# Design review: a minibinder for a VRR-NUC domain protein

The target was a VRR-NUC domain-containing protein from Hyphomicrobiales, possibly a single domain of it. Its site comprised several strands, their neighbouring loops and a helical stretch.

Target sequence: MTRRQSESAIQIAVAEFLKLSLPDSVKAFHVPNGGRRDARTGARLKREGVKAGAPDWVLLRQGGACGLIELKTESGNLSGVQREWRDWCGENGVPYAVCRSVGDVQSVLVDWNIPLKGGRVSA

Starting minibinder, 83 residues: MSEKEREKKIDKDMDKAMEEIVKAKDADERFKIFMDFLKKNNISNDELENFSDFIAFVMSQSESPADLIRSMTLFTRLLFGEQ

Predicted starting complex, target first:
């Protein structure tokens, strides 16, 4: 079965892009939903009330401004809880974006006025 | 203490902090538990990059977008040396 663009492949590509491209003034955090620590902690977190709908990526920048990014496959849609988070963010001026590729993430960062390192562009 | 023993202690203390953070009532309590963990283990600002998964975990415990924004504000101050 050929996976043309799985969510995990998109997550890996986005992680690499952010590591290489974000300026020192911006830090990106992948919300844990996998990995060695995440696997053990994730089961306990679900039992302890981790909220569904939290975005995949949280971007922090100096001055307290933030950005939230939800990654989806081409066919993926937001869940009801994810739409509630998006709608709250929109009403409160918190940047929130749904991205389906590294190119989408790059465009969003430009829209958020985050200068990217270097002239190297992945597309 | 050897580097391996320090890392083992840090992992043990991190597991304890995670258990406390799950039970904490708000962003300020979660952040305090995280900061106490850093202090207890003498973790310097240069080492914070090694704890990005733990920082993400703390923010993931937010119960609402407003709670998350408060948590993000606190971590932004820590990570950028709020002036």
């Amino acid at each position: 079965m050929t996976r043309r663009q799985s969510e995990s492949a998109i997550q890996i590509a986005v992680a690499e892009f952010l590591k290489l491209s974000l300026p020192d003034s911006v830090k990106a955090f992948h919300v844990p939903n996998g990995g060695r620590r995440d696997a053990r902690t994730g089961a306990r977190l679900k039992r302890e009330g981790v909220k569904a709908g939290a975005p995949d990526w949280v971007l922090l920048r100096q001055g307290g401004a933030c950005g939230l990014i939800e990654l989806k496959t081409e066919s993926g849609n937001l869940s009801g809880v994810q739409r509630e988070w998006r709608d709250w963010c929109g009403e409160n001026g918190v940047p929130y974006a749904v991205c389906r590729s590294v190119g989408d993430v790059q465009s969003v960062l430009v829209d958020w006025n985050i200068p990217l390192k270097g002239g190297r562009v992945s597309a | 203490m050897s580097e391996k023993e320090r890392e083992k202690k840090i992992d043990k203390d991190m597991d304890k902090a995670m258990e406390e953070i799950v039970k904490a009532k708000d962003a300020d309590e979660r952040f305090k538990i995280f900061m106490d963990f850093l202090k207890k283990n003498n973790i310097s600002n240069d080492e914070l990059e090694n704890f990005s998964d733990f920082i993400a975990f703390v923010m993931s415990q937010s119960e609402s977008p407003a709670d998350l924004i408060r948590s993000m504000t606190l971590f932004t101050r820590l990570l950028f040396g709020e002036q």

At the start, binder helix 3 lay against target Phe29, while helix 4 reached from target Trp85 and Trp88 across the strands to Lys27. Every structure and binding effect described here was predicted by computation, not measured. Each round made one mutation in the working design, the best design up to that point.

## 1. M18I

Binder Met18, in helix 1, grazed target Thr41. Versus the working design, M18I was predicted to bind equally well. Isoleucine made no lasting target contact, suggesting that the touch on Thr41 mattered little. Met18 stayed.

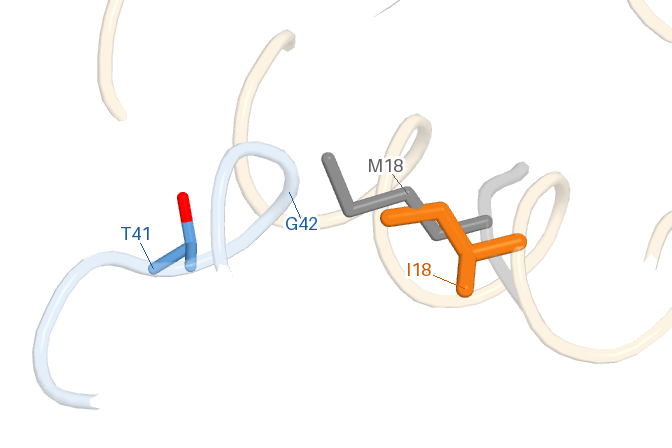
M18I, with the old side chain in gray, the new one in orange, and target Thr41 and Gly42 in blue. In every panel, a dashed line is a polar contact in that particular model; the description keeps to bonds found in a majority of the models.

## 2. E63Q

Binder Glu63, in the loop between helices 3 and 4, rested against target Lys51. With E63Q, the modelled interaction was essentially unaffected. Neutral glutamine only brushed Lys51, while binder Met18 gained contact with target Arg44. The negative charge seemed dispensable, but the mutation was not kept.

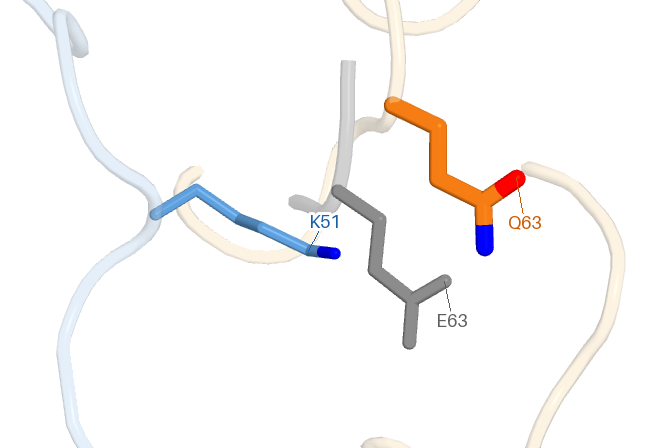
E63Q beside target Lys51.

## 3. A56Q

Binder Ala56, in helix 3, lightly touched target Phe29, His30, Val31 and Pro32. The call for A56Q was that predicted binding went down. The variant could not be placed reliably, so crowding by the longer side chain was only a plausible explanation. It was dropped.

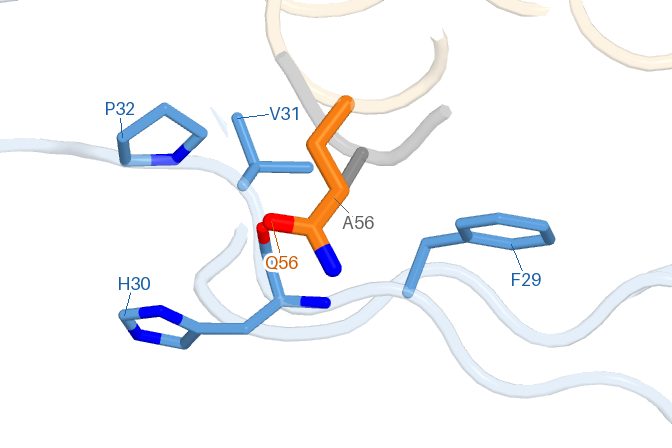
A56Q with target Phe29, His30, Val31 and Pro32.

## 4. A56G

A56G removed the binder methyl group that skimmed target Phe29 through Pro32. The mutation was expected to make a tighter binder. Glycine stayed in light contact with His30, Val31 and Pro32, and perhaps let helix 3 sit more comfortably against them. A56G entered the working design.

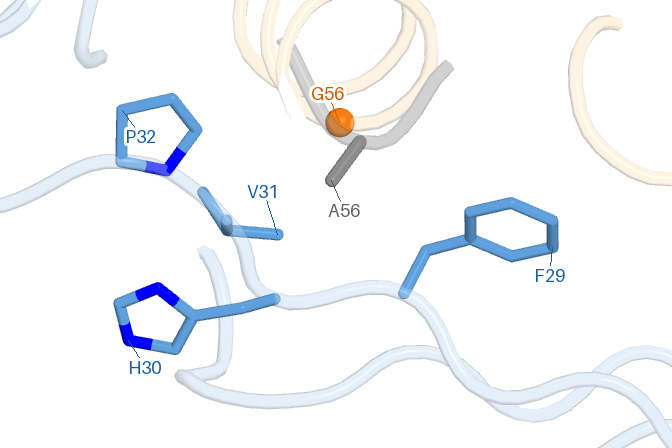
A56G facing target Phe29 through Pro32.

## 5. P65I

Binder Pro65, early in helix 4, lay against target Trp85 and Trp88. Compared with the working design, P65I was predicted to bind far worse. No dependable binding arrangement emerged. Proline's compact ring may have suited both the tryptophan faces and the start of the helix better than branched isoleucine. Pro65 stayed.

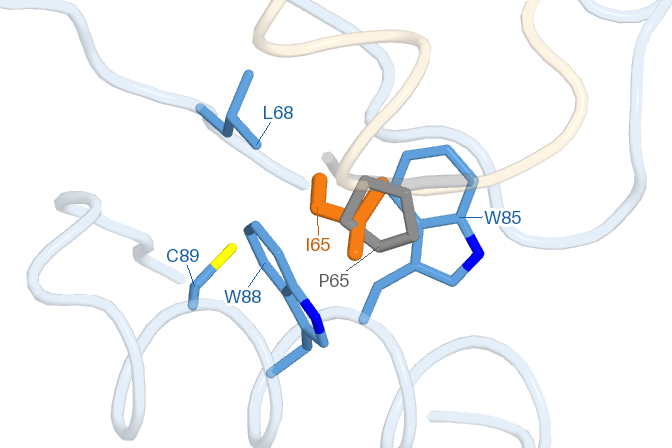
P65I among target Leu68, Trp85, Trp88 and Cys89.

## 6. I69L

Binder Ile69, in helix 4, contacted target Trp88 and Val94. The computed interaction held steady with I69L. Leucine reached the same two residues, suggesting that this hydrophobic patch accepted either shape. The working design kept isoleucine.

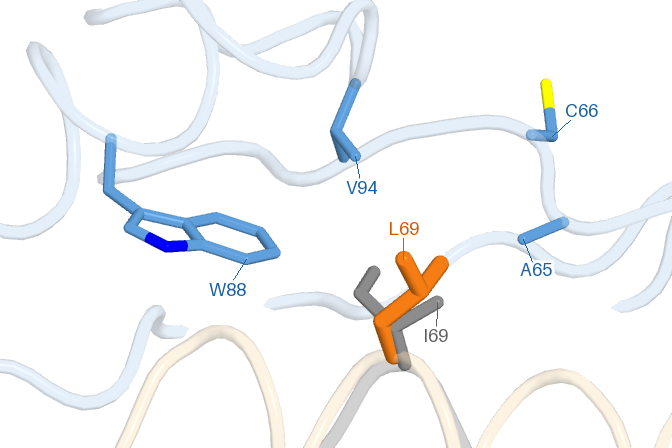
I69L near target Cys66, Trp88 and Val94.

## 7. E63G

E63G removed the binder loop side chain that leaned on target Lys51. Predicted binding came out flat. Glycine had only marginal contact with Lys51, so, as with glutamine, loosening that contact apparently cost little. The mutation was set aside.

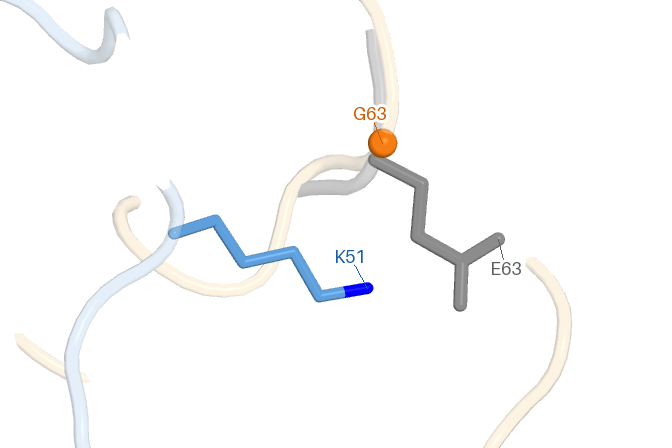
E63G next to target Lys51.

## 8. P65W

P65W put a large aromatic residue where binder Pro65 met target Trp85 and Trp88. The modelled result was a far looser binder, which was discarded. Its position on the target was uncertain. Together with P65I, this suggested that hydrophobic bulk could not replace proline's shape or backbone constraint.

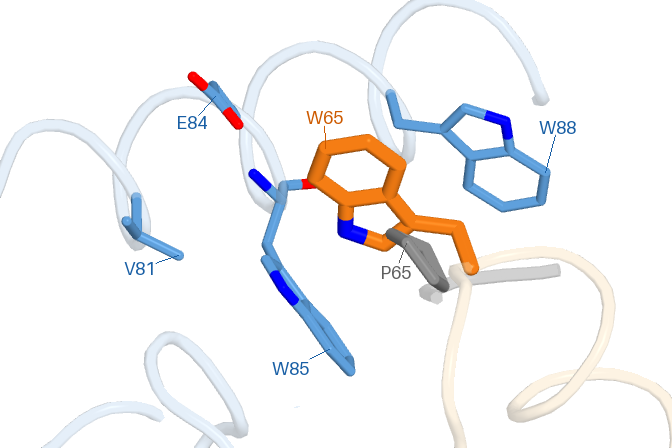
P65W laid onto the earlier design's pose, with target Val81, Glu84, Trp85 and Trp88.

## 9. F80V

Binder Phe80, late in helix 4, nestled among target Ser25, Lys27, Leu60, Arg61 and Gln62. Against the working design, F80V was computed to bind far worse. There was no trustworthy complex to inspect, but valine was probably too short to fill the space the ring had occupied. Phe80 stayed.

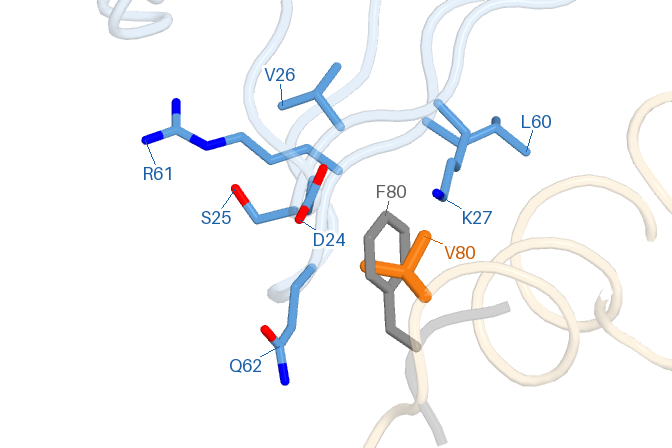
F80V with target Ser25, Lys27, Leu60, Arg61 and Gln62.

## 10. G56W

Binder Gly56 lay just within reach of target His30, Val31 and Pro32. With G56W, the predicted interaction suffered. Tryptophan pressed against target Phe29, His30, Val31 and Val50, while binder Asp53 met target Pro32 and came near the like-charged Asp38. Accommodating the ring may have shifted the helix unfavourably, despite the added contacts. Gly56 stayed.

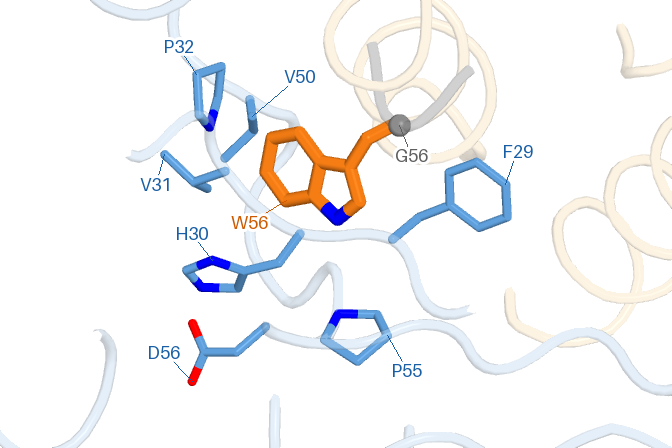
G56W among target Phe29, His30, Val31, Pro32 and Val50.

## 11. F57Y

Binder Phe57, in helix 3, made glancing contact with target Pro32. For F57Y, which added a hydroxyl to the ring, predicted binding was up. Tyrosine settled against target Leu45. That firmer packing may explain the gain, although no specific role for the hydroxyl was evident. F57Y joined A56G in the working design.

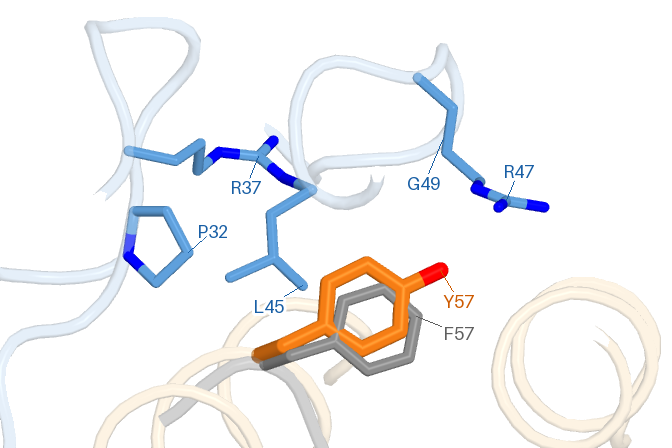
F57Y near target Pro32, Arg37, Leu45 and Arg47.

## 12. D11E

Binder Asp11, in helix 1, brushed target Arg40. D11E was expected to make the binder neither tighter nor looser. The longer glutamate kept the charge but found no consistent partner on the target, as might be expected at the edge of an interface. It was not adopted.

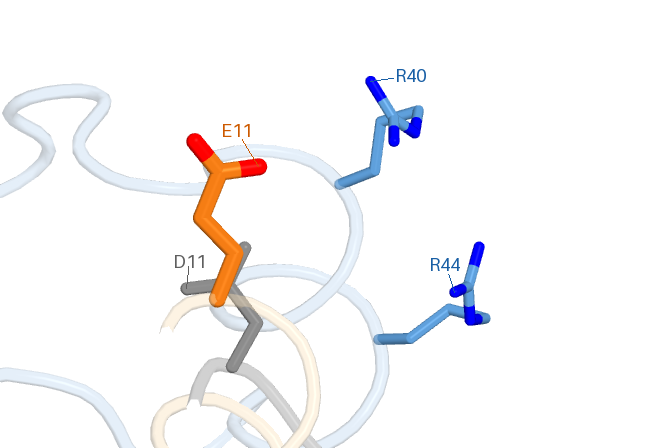
D11E with target Arg40 and Arg44.

## 13. G56S

Binder Gly56 now skimmed target Phe29 through Pro32. Versus the working design, G56S was predicted to bind worse, and it was dropped. Serine formed a hydrogen bond to the backbone of target His30, apparently too little to offset its added size. Glycine had outperformed alanine, serine and tryptophan, and glutamine had trailed alanine, which pointed to a shortage of room.

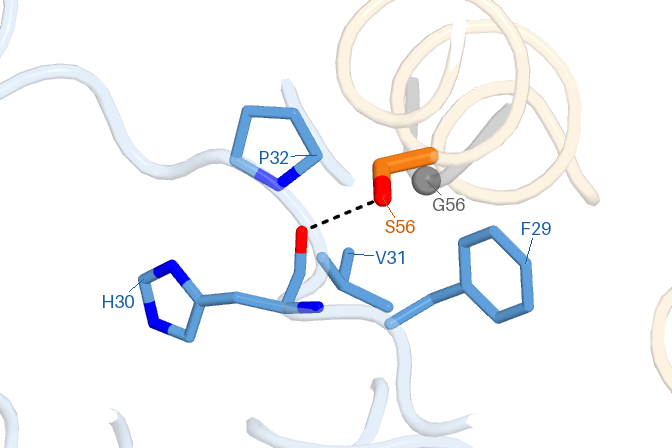
G56S beside target Phe29, His30, Val31 and Pro32.

## 14. Q61F

Binder Gln61, at the end of helix 3, lightly touched target Gly49, Val50 and Lys51. The modelled interaction was about the same with Q61F. Phenylalanine lay against Val50, but this hydrophobic contact may have been too peripheral to help. Gln61 stayed.

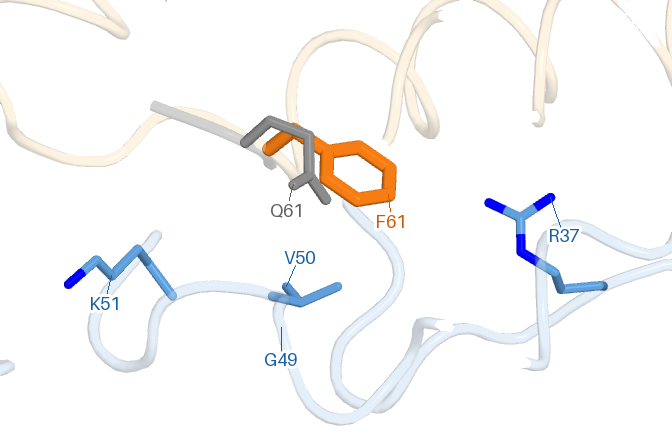
Q61F near target Arg37, Gly49, Val50 and Lys51.

## 15. S62Y

Binder Ser62, in the loop after helix 3, grazed target Lys51 and Trp85. The call for S62Y was a fall in predicted binding. Tyrosine contacted target Lys51, Ala54 and Trp85, and hydrogen-bonded to Trp85. However, binder Ala66 lost target Trp88, and binder Leu68 lost target Pro55 and Val58. The ring seemed to gain its contacts at the expense of helix 4, and it was not kept.

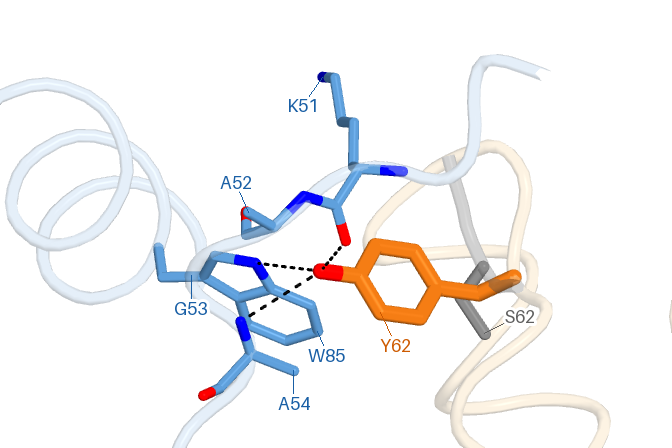
S62Y with target Lys51, Ala54 and Trp85.

## 16. M18E

By this round, binder Met18 rested on target Leu45. M18E was predicted to make a much looser binder. Glutamate formed a salt bridge with target Arg44, but the Leu45 contact disappeared, as did that between binder Leu68 and target Val58. Since isoleucine had been tolerated earlier, the position probably preferred a nonpolar side chain, for the interface or for the binder's own fold. Met18 stayed.

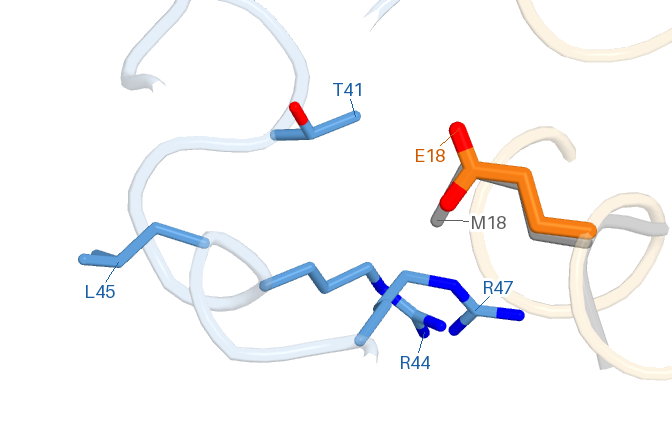
M18E near target Thr41, Arg44, Leu45 and Arg47.

## 17. M59F

Binder Met59, in helix 3, sat against target Phe29 and Val58. The computed interaction benefited from M59F. Phenylalanine kept the same partners, so the contacts alone did not explain the gain. A rigid aromatic ring may have fitted this hydrophobic surface better than flexible methionine. The mutation was kept.

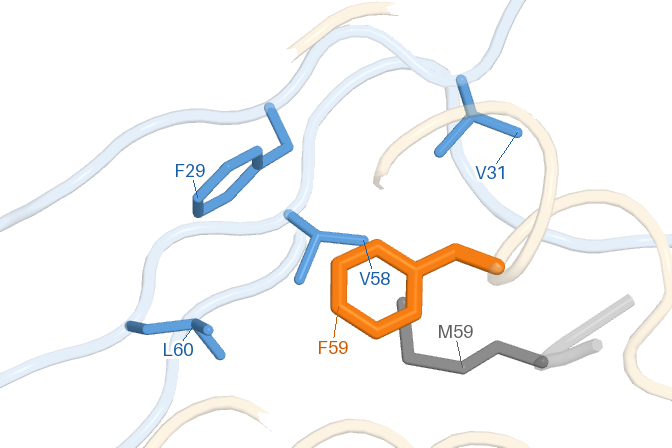
M59F among target Phe29, Val31, Val58 and Leu60.

## The best design and what the target wants

The best design carried A56G, F57Y and M59F. It was predicted to bind far better than the start, and its interface was modelled with confidence.

Final sequence: MSEKEREKKIDKDMDKAMEEIVKAKDADERFKIFMDFLKKNNISNDELENFSDFIGYVFSQSESPADLIRSMTLFTRLLFGEQ

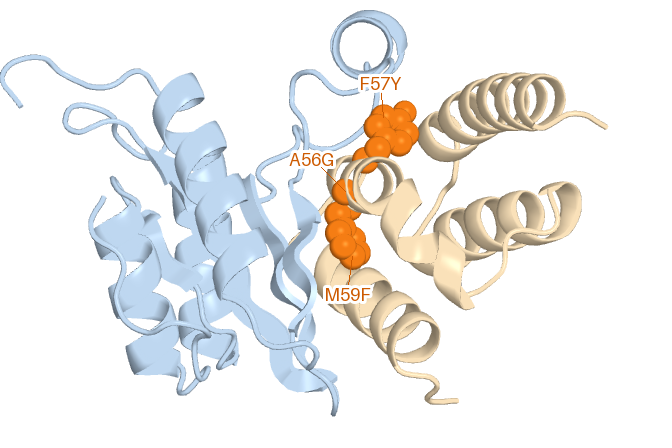
The final complex, with the target in pale blue, the binder in pale orange and the side chains changed from the start as orange spheres.

The predictions favoured a largely hydrophobic face on binder helices 3 and 4. Helix 4 appeared to need proline at 65, against target Trp85 and Trp88, and a large side chain such as phenylalanine at 80, near target Lys27 and Leu60. Binder position 69 accepted isoleucine or leucine. Binder Leu68 and Met72 covered the target strands around Val58, though neither was varied.

On helix 3, the predictions preferred glycine at 56, beside target His30 through Pro32, tyrosine at 57, and phenylalanine at 59, against target Phe29 and Val58. The mutations tried at binder positions 11, 61 and 63 made little difference.

The predictions argued against adding a side chain at binder position 56, a bulky ring at 62 or a negative charge at 18, and against replacing Pro65 or shrinking Phe80. They favoured preserving the close nonpolar fit over adding a hydrogen bond or salt bridge that disturbed it.